Student: The target is an Activator of Hsp90 ATPase homologue 1/2-like C-terminal domain-containing protein from Micrococcales.

Target sequence: MKNPLQLSLPPGEPFADFRREFEAPVSAVFRAHVDPDLYVQWIGPHRLTSRLDGFDAGEGGSFRLVQAGDDGVEFAFRGVFHTIRENEFLLYSFEFEGYDTDEPSLEHTYFASLPGGRSLLSGHSVYPSVESRDQWVAAGMEEGMRQGYDRLEFLLAGPGRSGPPGPG

Starting minibinder: MSEEEEKKEVIEQVKNAAEFLKQIFKDLEDVDNPLIHFAIQVIRYLLEKLAKTTDEDKGYRDAKKIIDLLGKLFRLLAAERR

Structure prediction before any mutation:
């Protein structure tokens, strides 16, 4: 992709920083994060199918994401939106459902306009421990994020889609 | 048989299988399936926590989660060979 994901994982720290530029306006990138009909189309690795068993992108609202392979084996993730500032910022929790493990991560996602109708997405993920952060990394977090954001870029470019570009 | 003894037995069975499981996981590193890799890494994480815990209730819960994930892993592996 033209604008690759950039990820920083400082050794021994319980957080990750990432950034990705998009060839789309900030309102389109933001909407793709808060509209379930868009979110489900880009989230997650290429080989998986995604569905949402609830997605309420209001402050205090929750979501549940189910990802499945060809065989019908499913893994579920859930979270709660804490702060939503349209076209600027999202703060939400994110956790792997069904295991008595560490607390969820806190996902800080910042959106900014760039010249030429482009945008910058910057993320700061905070984990309850270094061990929790490292487990997510070992489980394929970077590749999953990269594939998802690549699909989002493709979705927002839009010529292969029958729908109009999002309203601005 | 007491509930406490049953919990200890399950914990020990999973702990005794840990080295064997790690050898199997090495043989699976080249499989191109993100759910298989995800399941393996979560199992490794839980095995490490189980090895360090002295709390029998937590150990039992983690051991049962490992068993459940192994079941999912085997289903994923069977489908991958299709």
């Amino acid at each position: 992709m033209k604008n690759p994901l950039q990820l920083s994982l400082p050794p021994g720290e319980p957080f990750a920083d990432f950034r990705r530029e998009f060839e789309a306006p900030v309102s389109a990138v933001f909407r793709a994060h808060v509209d379930p009909d868009l979110y489900v189309q880009w989230i997650g690795p290429h080989r998986l199918t995604s569905r949402l068993d609830g997605f309420d992108a209001g402050e205090g609202g929750s979501f549940r994401l189910v990802q499945a392979g060809d065989d019908g084996v499913e893994f579920a993730f859930r979270g709660v939106f804490h702060t939503i500032r349209e076209n600027e910022f999202l703060l939400y929790s994110f956790e792997f459902e069904g295991y008595d493990t560490d607390e969820p991560s806190l996902e800080h996602t910042y959106f900014a306009s760039l010249p030429g109708g482009r945008s910058l997405l910057s993320g700061h993920s905070v984990y309850p421990s270094v061990e929790s952060r490292d487990q997510w990394v070992a489980a394929g977090m970077e590749e999953g994020m990269r594939q998802g954001y690549d699909r989002l870029e493709f979705l927002l470019a839009g010529p292969g889609r029958s729908g109009p570009p999002g309203p601005g | 048989m007491s509930e406490e003894e049953e919990k200890k037995e399950v914990i020990e069975q999973v702990k005794n299988a840990a080295e064997f499981l790690k050898q199997i996981f090495k043989d699976l590193e080249d499989v191109d399936n993100p759910l298989i890799h995800f399941a393996i890494q979560v199992i490794r994480y839980l095995l490490e926590k189980l090895a360090k815990t002295t709390d029998e209730d937590k150990g039992y819960r983690d051991a049962k989660k490992i068993i459940d994930l192994l079941g999912k892993l085997f289903r994923l592996l069977a489908a991958e060979r299709r």

All structures here are computed models, so the binding outcomes drawn from them are predictions, not measurements.

What does the binder mutation H37N do in the first round?

Tutor: His37 has no lasting contact with the target. With asparagine, the modelled interaction gets stronger, and this design becomes the template. Asn37 hydrogen-bonds to the backbone of target Ala138 and Ala139, probably anchoring the binder's second helix.

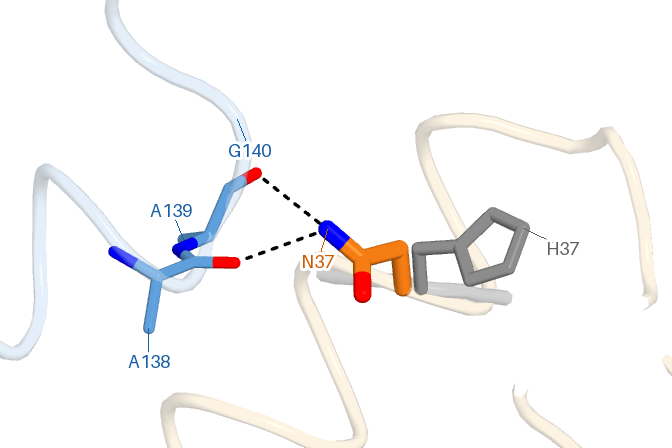
H37N is shown with the old side chain gray, the new one orange, and target Ala138, Ala139 and Gly140 blue. Dashes in these pictures mark polar contacts in a single prediction; a bond that most other predictions lack is treated as absent in the text.

Student: What about L76F, in the third helix?

Tutor: Leu76 rests against target Val73 and Phe75. The predicted interaction becomes much weaker, so leucine stays. Phe76 trades that packing for a backbone hydrogen bond with target Asp71, and binder Phe38 loses target Phe75. The ring may be too bulky here.

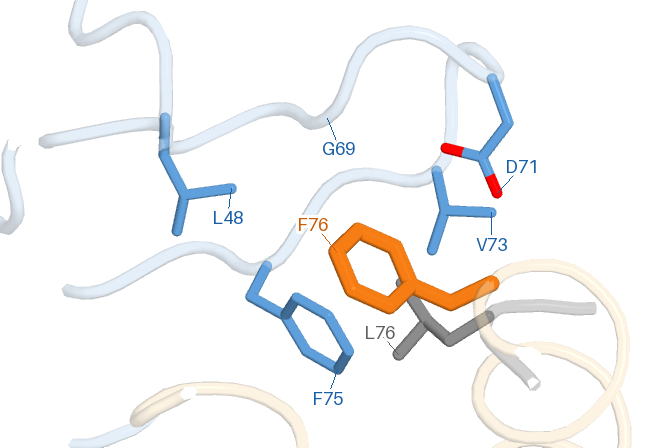
L76F is shown with target Asp71, Val73 and Phe75.

Student: And L35Q, in the second helix?

Tutor: Leu35 touches target Leu48, Ala68 and Phe75. Glutamine strengthens the modelled interaction and joins the template. It keeps target Leu48 and Phe75 while hydrogen-bonding to the backbone of Gln67 and Val73, suggesting this spot suits a nonpolar stem with a polar tip.

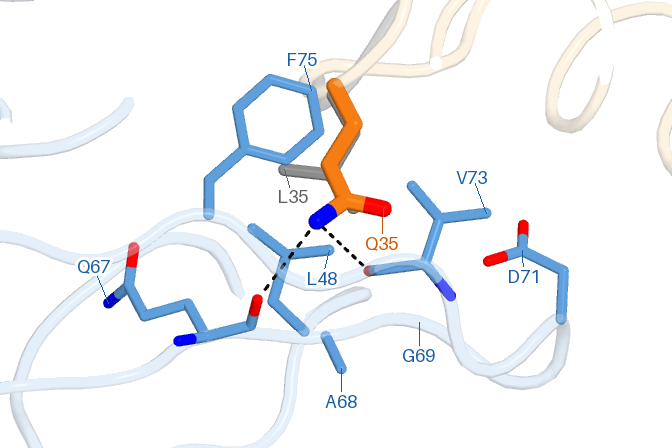
L35Q appears beside target Leu48, Gln67, Val73 and Phe75.

Student: How do P34Y, V42A and K58R fare together?

Tutor: In the second helix, Pro34 contacts target Pro45, Arg47 and Leu48, and Val42 meets target Phe96. Lys58, in the third, has no steady partner. The modelled interaction grows stronger, and all three mutations enter the template.

Tyr34 lies against target Pro45, Gly140 and Gly144, hydrogen-bonding to the Gly140 backbone. Ala42 touches target Tyr99, and Arg58 forms salt bridges with Asp100, Asp102 and Glu103 in an acidic target loop. These gains plausibly outweigh lost contacts with target Arg47 and Gln67, but no single mutation can take the credit.

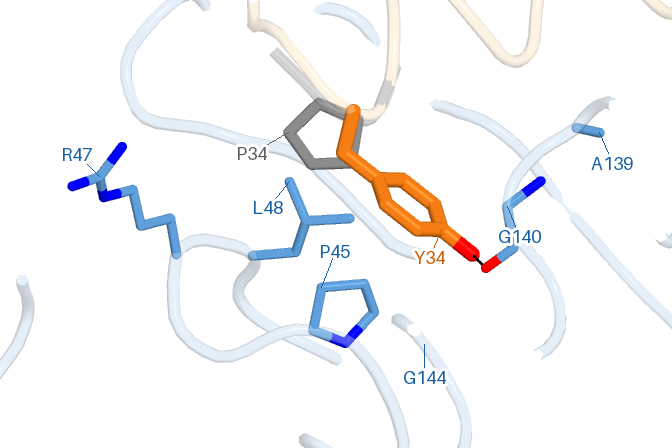
P34Y is shown with target Pro45, Arg47, Gly140 and Gly144.

Student: What happens with Y45F?

Tutor: Tyr45, in the second helix, touches target Tyr99, Glu103, Glu131, Ser132 and Gln135, with a hydrogen bond to Glu103. The predicted interaction weakens sharply, so tyrosine remains. Phe45 retains only packing against target Glu103 and Glu131, and binder Arg58 loses its bridge to that same Glu103. The hydroxyl seems to help organize this polar patch.

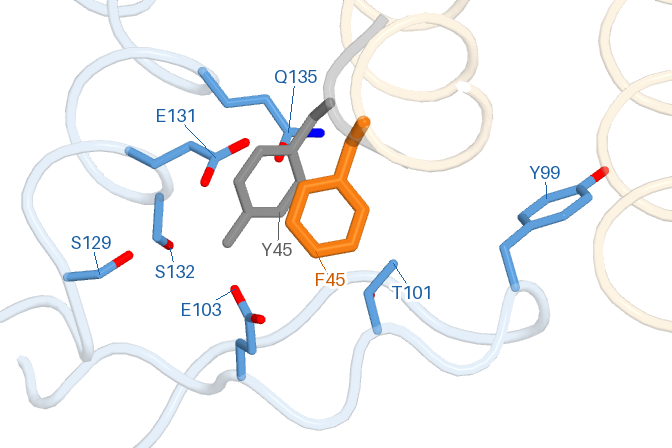
Y45F appears among target Tyr99, Glu103, Glu131 and Gln135.

Student: What about a round combining Q41T, A42V and R58D?

Tutor: Gln41 lies against target Ala138 and Ala139, Ala42 touches target Tyr99, and Arg58 pairs with the acidic loop. The modelled interaction is far weaker, and the template stands. Thr41 meets target Gln135 and Ala139, Val42 meets target Phe96, and Asp58 finds no stable contact. Putting an acid near an acidic loop is a likely cost, though its effect is not isolated.

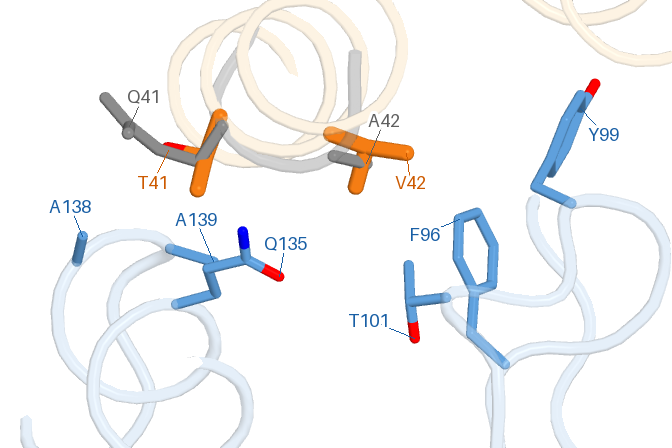
Q41T and A42V are shown with target Phe96, Tyr99, Gln135 and Ala139.

Student: And F38L?

Tutor: Phe38, in the second helix, nestles among target Phe75, Phe77, Phe96, Trp136 and Ala139. Leucine makes the predicted interaction much weaker and is dropped. It misses target Trp136, while binder Tyr34 and Asn37 lose their hydrogen bonds to the target backbone. This hydrophobic pocket apparently needs the larger, aromatic side chain.

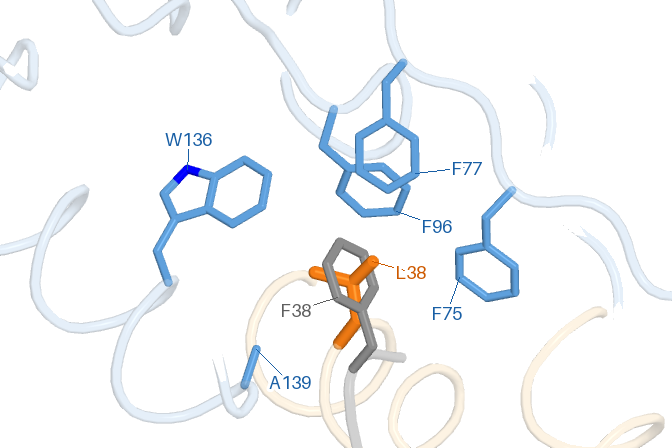
F38L appears among target Phe75, Phe77, Phe96 and Trp136.

Student: What do F38P, D62S and K65M do?

Tutor: Phe38 fills that pocket. In the third helix, Asp62 sits near the like-charged target Asp100, and Lys65 touches target Gly98 and Tyr99, hydrogen-bonding to the latter's backbone. The modelled interaction weakens greatly, so none is kept. The binder cannot be placed reliably, leaving its new contacts unknown. Proline could both vacate the pocket and disturb the helix, but the other mutations may contribute.

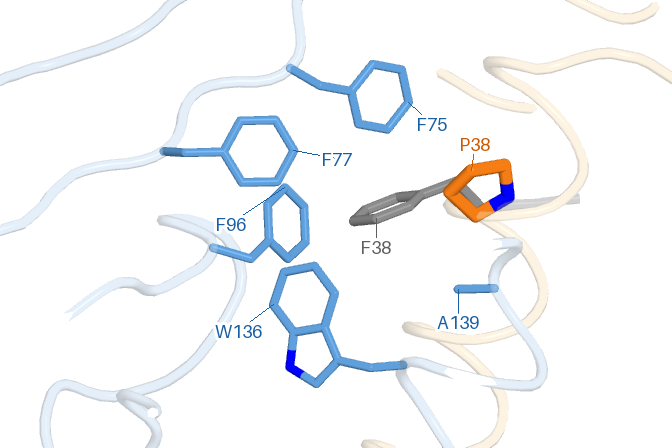
F38P, with the variant overlaid on the template's pose, is shown with target Phe75, Phe77, Phe96 and Trp136.

Student: How does Y45S compare with the template?

Tutor: Tyr45 spans the patch between target Glu103 and Gln135. Serine gives a far weaker predicted interaction and is discarded. It reaches only target Gln135. Taken with Y45F, this suggests the position needs both the ring's reach and its hydroxyl.

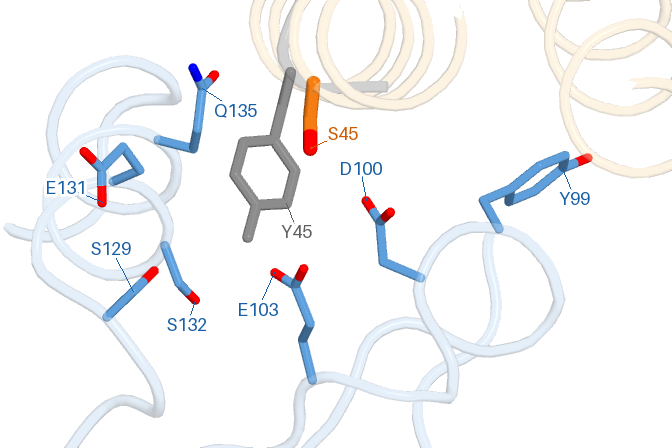
Y45S is shown with target Tyr99, Glu103, Glu131 and Gln135.

Student: And Q35E?

Tutor: Gln35 touches target Leu48 and Phe75 and bonds to the Val73 backbone. The modelled interaction is about as strong as before, so glutamine stays. Glu35 keeps the packing and swaps the hydrogen bond for a salt bridge with target Arg47, but sits near target Asp71. Gains and losses may cancel.

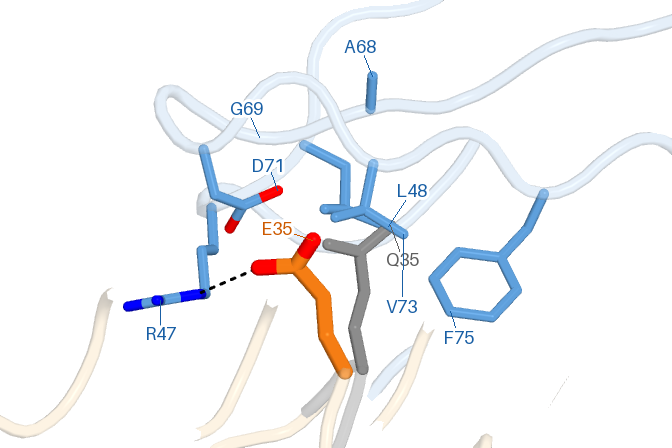
Q35E appears beside target Arg47, Leu48, Asp71 and Phe75.

Student: What does D62H do?

Tutor: Asp62 holds a negative charge near target Asp100. Predicted strength hardly moves, and the template is unchanged. His62 only grazes that aspartate, and binder Arg58 loses its bridge to target Glu103, perhaps offsetting any relief from repulsion.

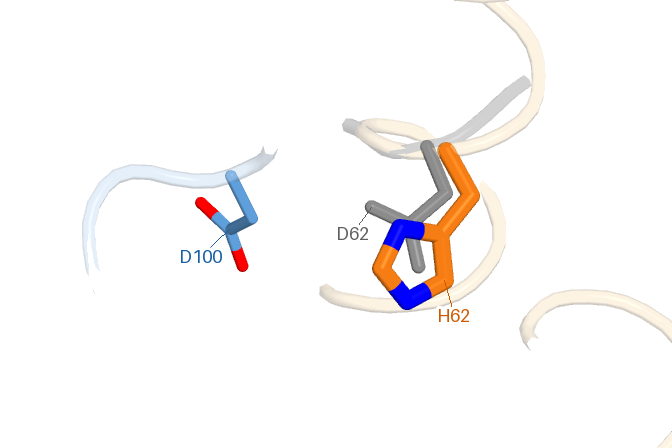
D62H is shown with target Asp100.

Student: What about Q41E?

Tutor: Gln41 leans on target Ala138 and Ala139. The modelled interaction holds roughly steady, and glutamine remains. Glu41 touches the same alanines, so shape probably matters more here than charge.

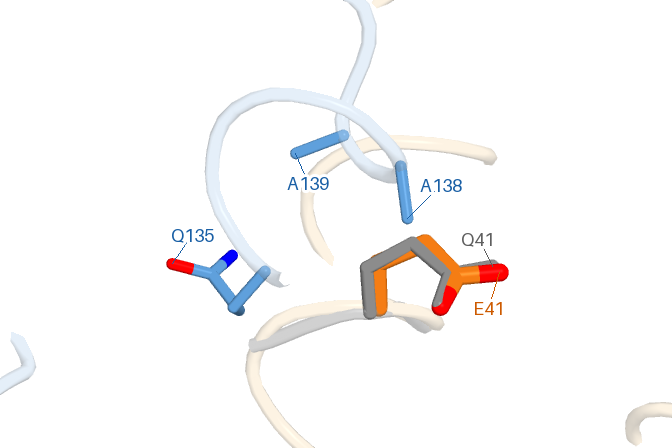
Q41E appears beside target Gln135, Ala138 and Ala139.

Student: And R75W, in the third helix?

Tutor: Arg75 contacts target Val73. Tryptophan leaves the predicted interaction essentially unchanged and is not adopted. Its ring merely brushes that valine, suggesting this position contributes little.

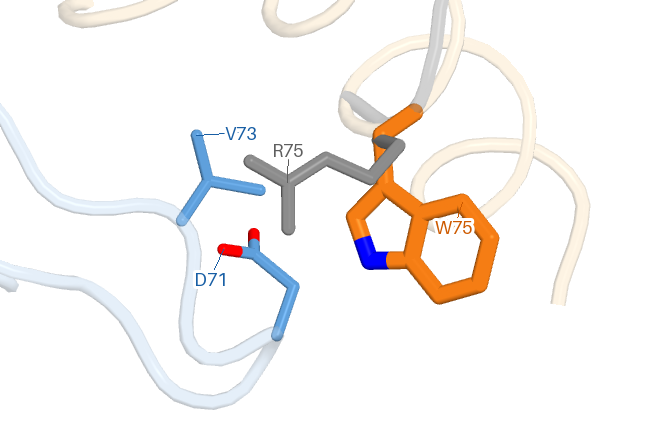
R75W is shown with target Asp71 and Val73.

Student: How does a round with Q35M, K65I and R75K go?

Tutor: Besides their packing, Gln35 and Lys65 bond to the backbone of target Val73 and Tyr99, respectively, while Arg75 touches target Val73. The modelled interaction gets weaker, so the template stays. Met35 contacts target Leu48, Ala68, Val73 and Phe75, Ile65 keeps only target Gly98, and Lys75 still meets target Val73. Losing both hydrogen bonds may explain the decline, though the mutations' shares cannot be separated.

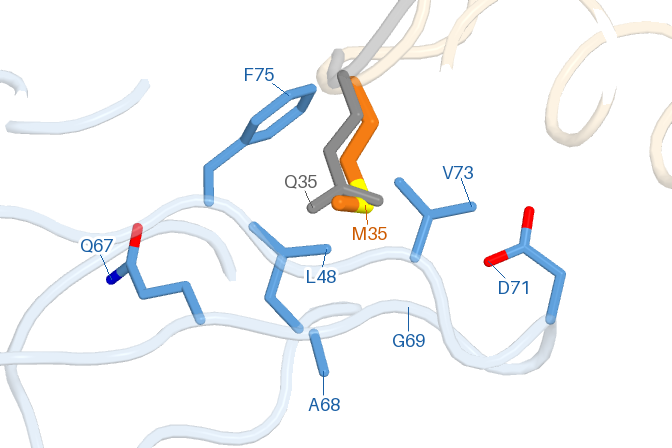
Q35M appears among target Leu48, Ala68, Val73 and Phe75.

Student: What happens with L69A?

Tutor: Leu69, in the third helix, touches target Phe96. There is little change in the predicted interaction, and leucine is retained. Ala69 makes no lasting contact, so that packing appears dispensable.

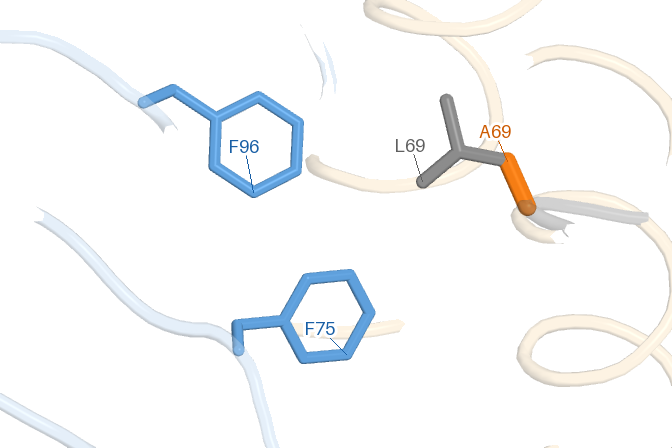
L69A is shown with target Phe75 and Phe96.

Student: And Q41I?

Tutor: Gln41 sits against Ala138 and Ala139 in a target helix. Isoleucine greatly weakens the modelled interaction and is left out. It contacts target Gln135, Trp136 and Ala139, while binder Tyr34 and Asn37 lose their hydrogen bonds to the target backbone. Unlike glutamine and glutamate, isoleucine and threonine branch near the main chain, which may nudge the binder out of position.

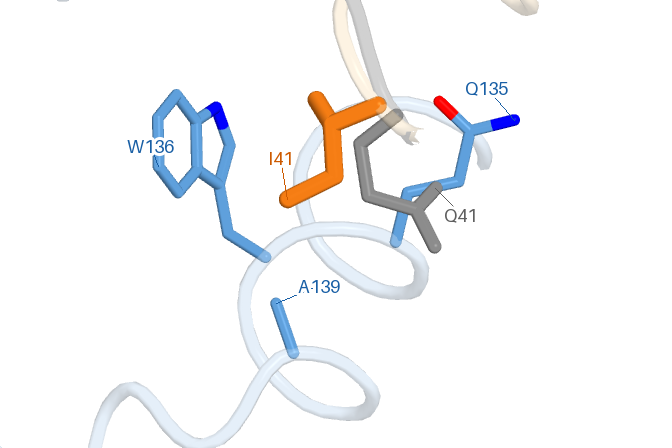
Q41I, with the old binder overlaid on the new pose, is shown with target Gln135, Trp136 and Ala139.

Student: What about L76Y?

Tutor: Leu76 still contacts target Val73 and Phe75. The predicted interaction comes out much weaker, so leucine stays. Tyr76 touches target Asp71, Val73 and Phe75 and bonds to the Val73 backbone, while binder Ala39 loses target Phe75. These contacts hardly explain so large a drop, though excess bulk would fit L76F too.

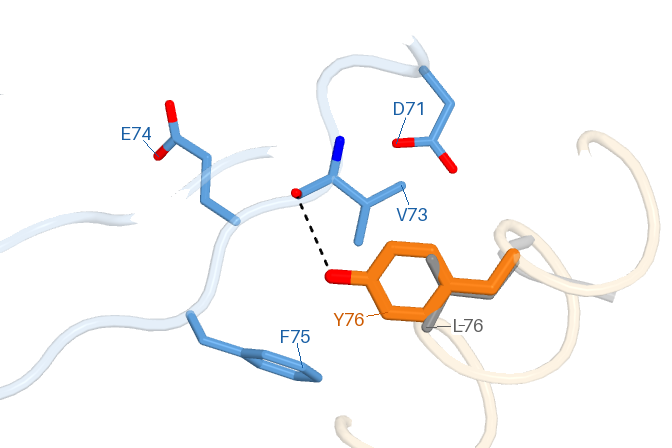
L76Y appears beside target Asp71, Val73 and Phe75.

Student: Which design is best overall?

Tutor: The template carrying P34Y, L35Q, H37N, V42A and K58R. Its modelled interaction is far stronger than the starting design's, and its interface is predicted with confidence.

Final sequence: MSEEEEKKEVIEQVKNAAEFLKQIFKDLEDVDNYQINFAIQAIRYLLEKLAKTTDEDRGYRDAKKIIDLLGKLFRLLAAERR

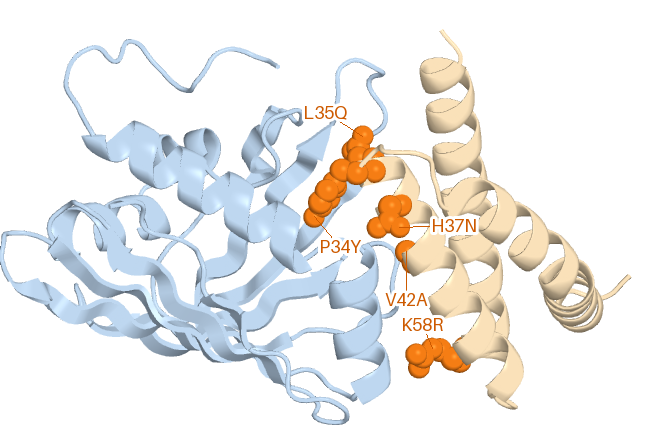
The final complex shows the target in pale blue and the binder in pale orange, with side chains that differ from the start as orange spheres.

Student: So what does this target want from a binder?

Tutor: The predictions favor a second helix with phenylalanine at 38 for the aromatic pocket and tyrosine at 45 reaching target Glu103. Around them, they favor asparagine at 37 and glutamine or glutamate at 35 and 41, with leucine at 76 in the third helix. Binder Tyr34, Ala42 and Arg58 are supported as a group, with the arginine facing the acidic loop. Binder positions 62, 69 and 75 appear more tolerant.

They argue against shrinking 38, removing the ring or hydroxyl at 45, isoleucine at 41 and aromatic rings at 76. Less certainly, since these came with other mutations, they also disfavor an acid at 58 and nonpolar replacements at 35 and 65.